Student: The target is an NADPH-dependent FMN reductase-like domain-containing protein from Clostridia.

Its sequence is: MKALVLNAFPASEKHSEAESILKSLLIKKGWQYDIYTLRDMEIKPCASCGNCAVRTPGQCSRGDGMKDILAGWVRSGLVIFLTPISFGGYHSELKKVIDRILPLKNAYFTVYRGELHHENRYKPMPSLLAIGTLGEENGEEREDFRYLTERNAVNMLIEDRYAVAVITENDGPADMEDHIAKALEEVG

The starting minibinder, our first template, is: MESYLDMPEEDLIPEVIREGKRTKKLFEERGFPLSPELEAMANGDLEFIKEFIKAQKELDKDLLQ

Where on the target does it sit?

Tutor: It covers a site of loops, helices and strands, where hydrophobic side chains such as Val54, Phe109 and Tyr122 lie among basic ones such as Arg55 and Arg121. All structures and binding outcomes here are computational estimates, and none has been measured. Each design is compared with the template, the best design so far.

Student: What does Gln65Leu do at the binder's C-terminus?

Tutor: It comes out far behind in the prediction. Gln65 hydrogen-bonds to target Arg75 through its backbone, while the mutant has no reliable pose. Leucine has the same backbone, so that contact doesn't explain the drop.

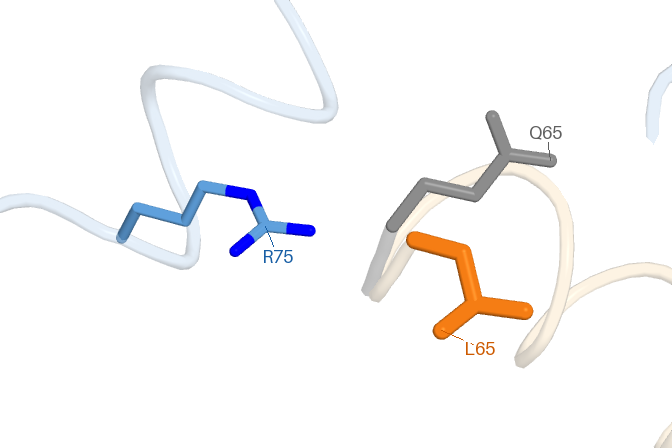
Gln65Leu beside target Arg75, with the old side chain gray, the new one orange and the target blue. Each close-up shows one of several predicted models, with close polar atoms joined by dashes; only those that persist from model to model count as bonds in the text.

Student: And Gln56Tyr, in helix 3?

Tutor: That design falls far behind. Gln56 hydrogen-bonds to target Arg121 and the backbones of Ala53 and Val54. With tyrosine the binder cannot be placed confidently, perhaps because a rigid ring cannot reproduce the amide's network.

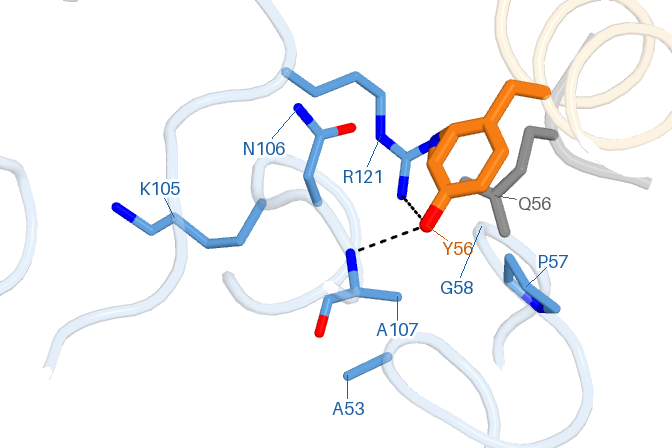
Gln56Tyr among target Ala53, Pro57 and Arg121.

Student: How about Phe52Leu, a turn earlier?

Tutor: The prediction puts it far behind. Phe52 rests against target Val54 and Ala107, and no dependable complex emerges with leucine. The smaller side chain may fail to span those two loops.

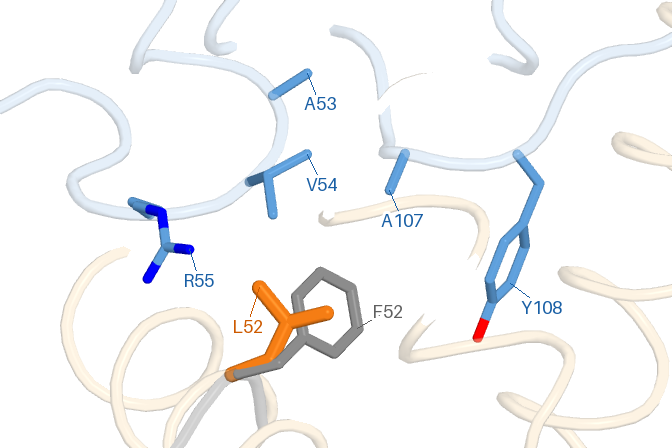
Phe52Leu overlaid on the template's pose, near target Val54 and Ala107.

Student: What happens with Phe27Tyr in helix 1?

Tutor: It also comes out far behind, with its placement uncertain. Phe27 nestles against target Phe109 and Leu116, a greasy patch where an added hydroxyl probably lacks room or a partner.

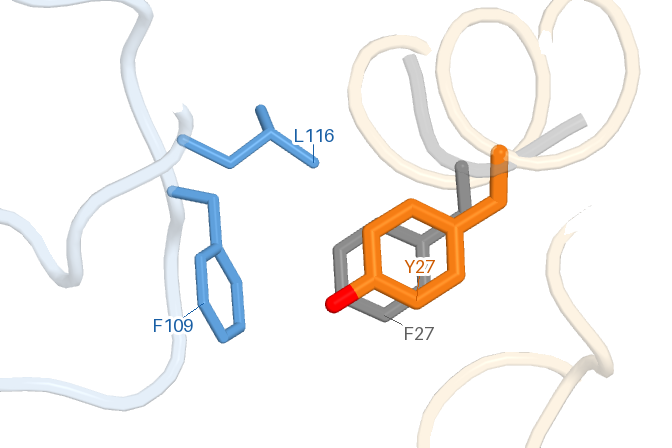
Phe27Tyr on the template's pose, beside target Phe109 and Leu116.

Student: And Thr23Leu, in the same helix?

Tutor: This one trails by a wide margin. Thr23 touches target Phe109 and hydrogen-bonds to its backbone. Leucine is bulkier and has no hydroxyl to offer the strand, which may be why no convincing pose appears.

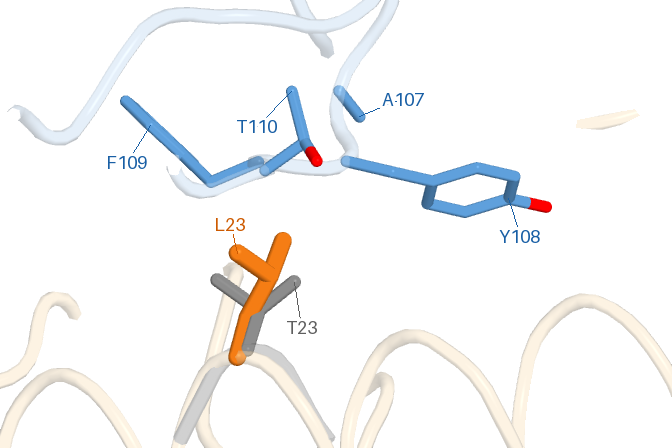
Thr23Leu on the template's pose, near target Tyr108 and Phe109.

Student: What about Leu59Pro in helix 3?

Tutor: It lands far behind in the prediction. Leu59 fits among target Pro57, Pro103 and Arg121, whereas the mutant has no trustworthy placement. Proline lacks the backbone NH that a helix uses, so it likely distorts this stretch.

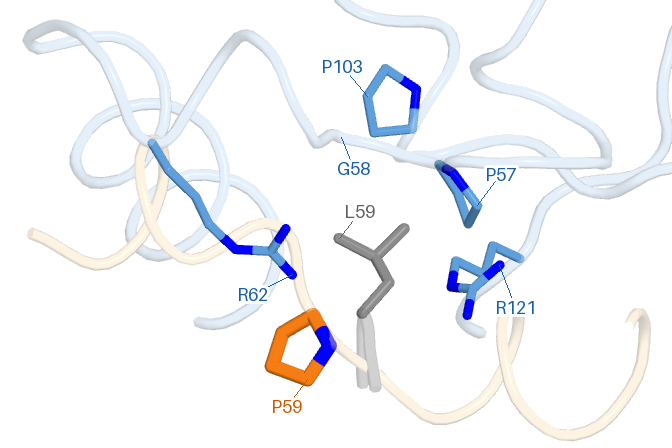
Leu59Pro on the template's pose, among target Pro57, Pro103 and Arg121.

Student: And Leu59Ile?

Tutor: It comes out about level, so the template stays. Isoleucine trades leucine's partners for target Gly58 and Gln59. Elsewhere, binder Gln56 gains a hydrogen bond to the target's Pro57 backbone, while binder Arg22 loses its salt bridge to target Glu119. A hydrophobic residue compatible with the helix seems acceptable here.

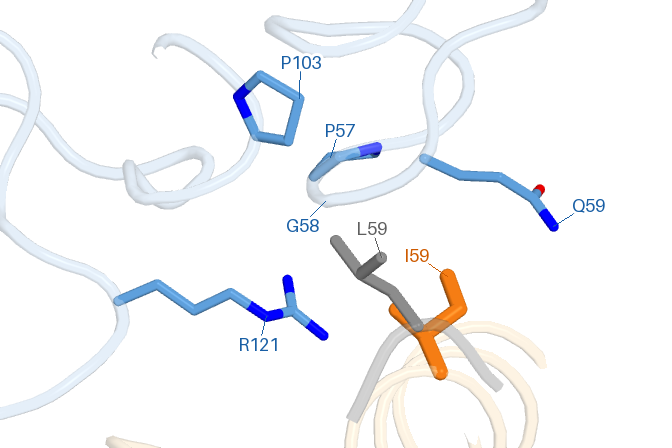
Leu59Ile near target Pro57, Gly58 and Gln59.

Student: How does Leu64Ser fare, at that helix's end?

Tutor: It drops far behind. Leu64 leans on target Tyr122, and the serine design has no reliable pose. A small polar group probably covers that ring poorly.

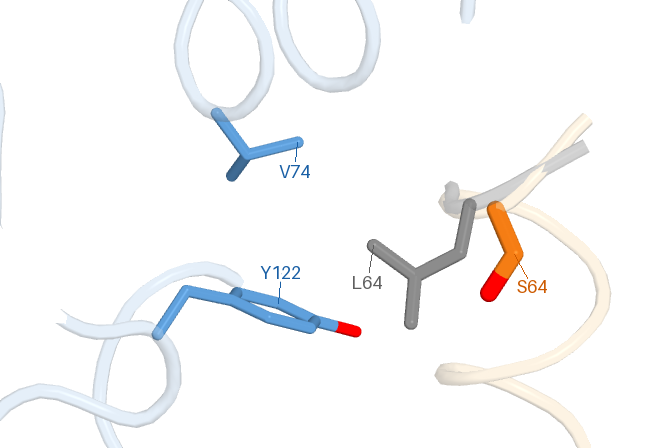
Leu64Ser beside target Val74 and Tyr122.

Student: What does Met41His do in helix 2?

Tutor: It comes out ahead in the prediction and becomes the template. Met41 only grazes target Ala107, whereas histidine lies against target Tyr108 and hydrogen-bonds to it. Binder Leu38 and Phe52 also reach that tyrosine, and binder Phe48 meets target Val54. This packing may outweigh the salt bridges lost by binder Arg22 and Asp60.

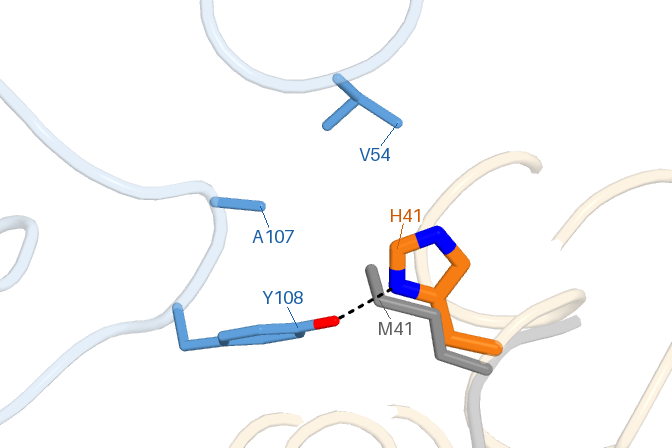
Met41His near target Val54, Ala107 and Tyr108.

Student: And Phe32Ala, in the loop after helix 1?

Tutor: The prediction places it ahead, so the template now carries Ala32 with His41. Phe32 touches target Leu116, while alanine makes no lasting contact. Farther off, target Arg121 gains a salt bridge with binder Asp60 and a hydrogen bond with the backbone of binder Gln56, though some packing on target Pro57 and Ala71 goes. The binder may settle differently; the local contacts don't explain the gain.

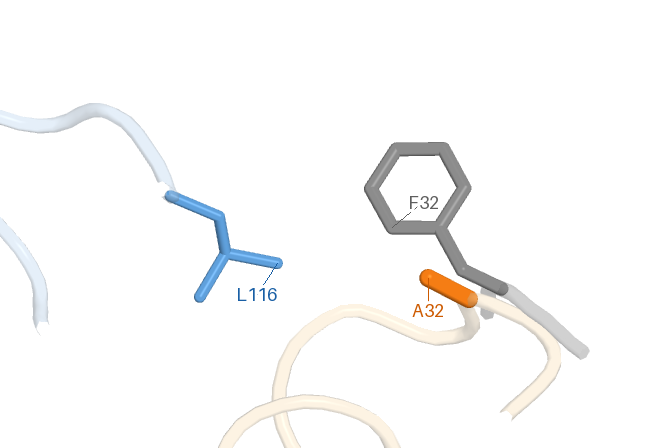
Phe32Ala beside target Leu116.

Student: What about Asp60Asn in helix 3?

Tutor: That design comes out far behind. Asp60 pairs with target Arg121 and hydrogen-bonds to Tyr122, while asparagine leaves the pose uncertain. The two side chains are similar in shape, which suggests that the negative charge matters.

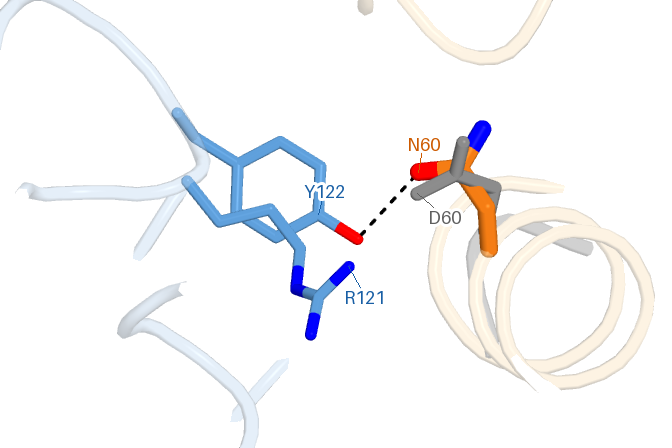
Asp60Asn beside target Arg121 and Tyr122.

Student: What happens with His41Leu?

Tutor: It draws roughly even in the prediction, and His41 stays. Leucine only brushes target Tyr108, and binder Leu38 and Phe52 lose that ring too. New contacts, from binder Leu26 to target Val111 and binder Gln56 to target Ala53, may compensate. So histidine's hydrogen bond appears dispensable.

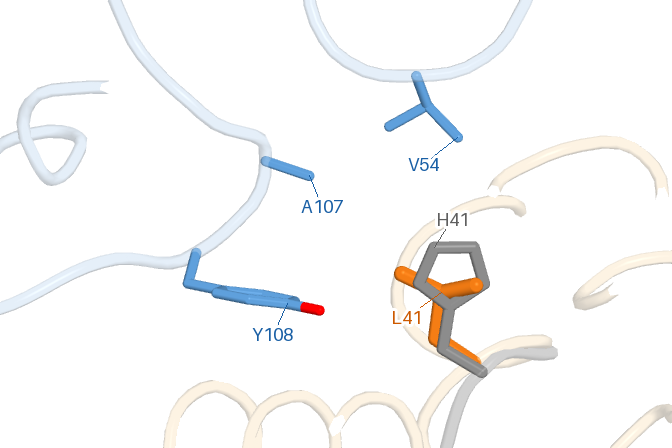
His41Leu near target Ala107 and Tyr108.

Student: And Leu63Phe, late in helix 3?

Tutor: It comes out behind. Leu63 sits against target Leu70, Val74 and Tyr122. Phenylalanine keeps these and adds target Ala71, Pro103 and Leu104, while its backbone hydrogen-bonds to Arg75. The added contacts don't account for the loss, though the ring may fit with strain.

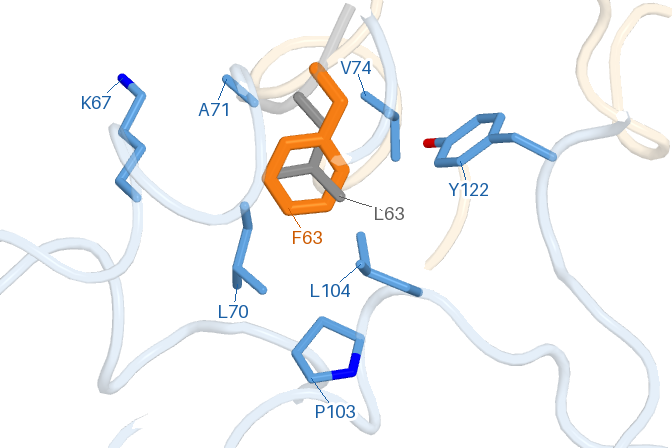
Leu63Phe among target Leu70, Val74, Pro103 and Tyr122.

Student: How about Leu64Gln next door?

Tutor: The prediction leaves it far behind. Glutamine scarcely reaches target Tyr122, which leucine covers, and binder Leu26 loses target Thr110. Together with serine, this suggests that position 64 needs a hydrophobic side chain.

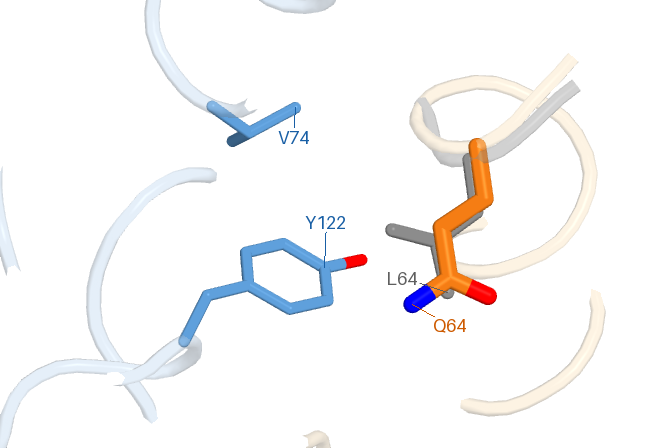
Leu64Gln beside target Val74 and Tyr122.

Student: What does Glu19Ser do in helix 1?

Tutor: It falls behind the template. Both glutamate and serine touch target Tyr108, so the contacts offer no explanation. Serine's lower preference for helices might contribute.

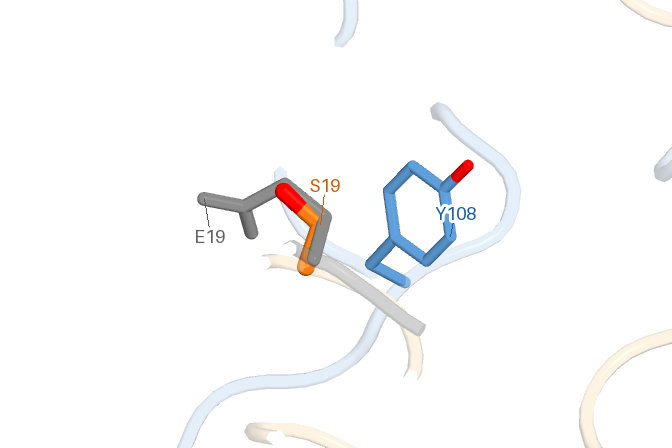
Glu19Ser beside target Tyr108.

Student: And Leu63Met?

Tutor: This design ends up behind in the prediction. Methionine keeps leucine's partners, target Leu70, Val74 and Tyr122, but distant contacts go, including binder Glu37's salt bridge to target Arg55 and binder Arg30's hydrogen bond to target Gly114. Given the phenylalanine result, leucine's compact, branched shape may seat the binder better.

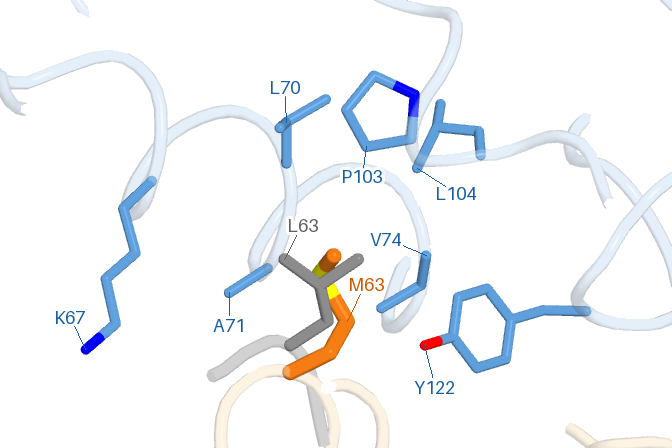
Leu63Met among target Leu70, Val74 and Tyr122.

Student: What about Glu2Tyr in the N-terminal loop?

Tutor: It comes out behind. Glutamate skims target Arg121, Tyr122 and Lys123, and tyrosine skims only Arg121. The effect may be indirect: despite some new packing elsewhere, binder Phe52 loses target Tyr108, and the backbone of binder Gln56 loses its bond to target Arg121.

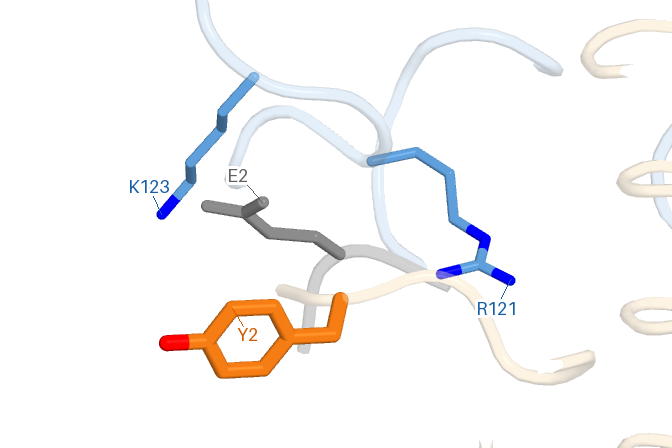
Glu2Tyr near target Arg121 and Lys123.

Student: And Leu26Phe in helix 1?

Tutor: It comes out far behind in the prediction. In the template, Leu26 lies on target Thr110, but phenylalanine meets Val111 and Leu116 instead. Binder Thr23 loses its hydrogen bond to target Phe109, and binder Leu38 and Phe52 lose some packing. The larger ring may nudge the helix away from the strand.

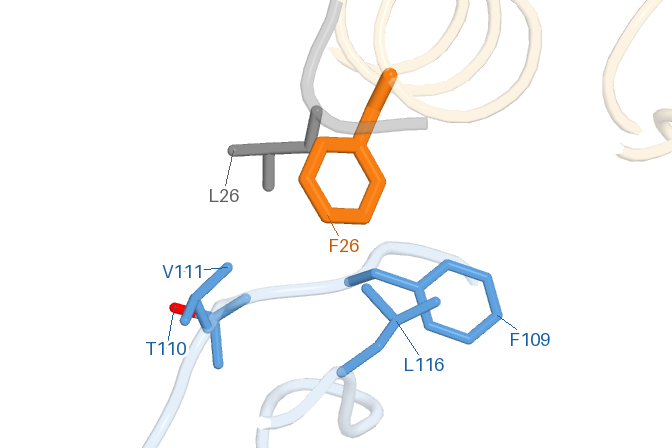
Leu26Phe among target Phe109, Thr110, Val111 and Leu116.

Student: Which design is best overall?

Tutor: The one carrying Met41His and Phe32Ala, which comes out far ahead of the start in the prediction and has a confidently modelled interface.

Its sequence is: MESYLDMPEEDLIPEVIREGKRTKKLFEERGAPLSPELEAHANGDLEFIKEFIKAQKELDKDLLQ

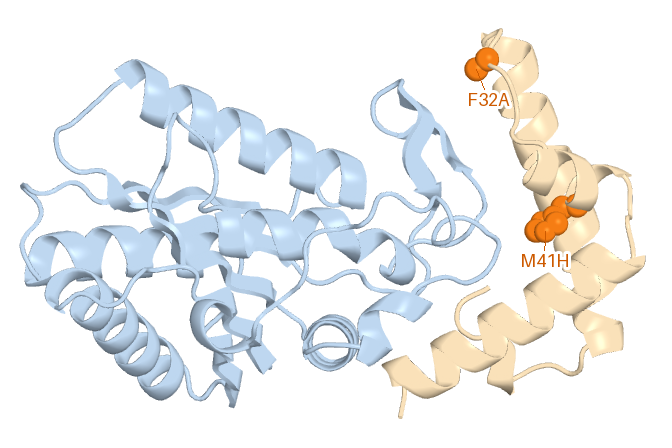
The final complex, with the target pale blue, the binder pale orange, and binder Ala32 and His41 as orange spheres.

Student: What does this target want from a binder?

Tutor: Along the target's strands, the predictions favor a small hydrogen-bonding residue, Thr23, at the backbone of target Phe109, with Leu26 and the unsubstituted ring of Phe27 alongside. They prefer glutamate to serine at binder position 19, and alanine to phenylalanine at 32. Near target Tyr108 they favor aromatic Phe52 and histidine at 41, where leucine does about as well.

Around target Arg121 and Tyr122, they favor the binder's Gln56 amide and Asp60 charge, flanked by aliphatic side chains: leucine or isoleucine at 59, and leucine at 63 and 64. They argue against extra bulk at 23, 26, 56 and 63, proline at 59, and polar residues at 64. Even the ends need care, since Glu2 and Gln65 fare better than their more hydrophobic replacements.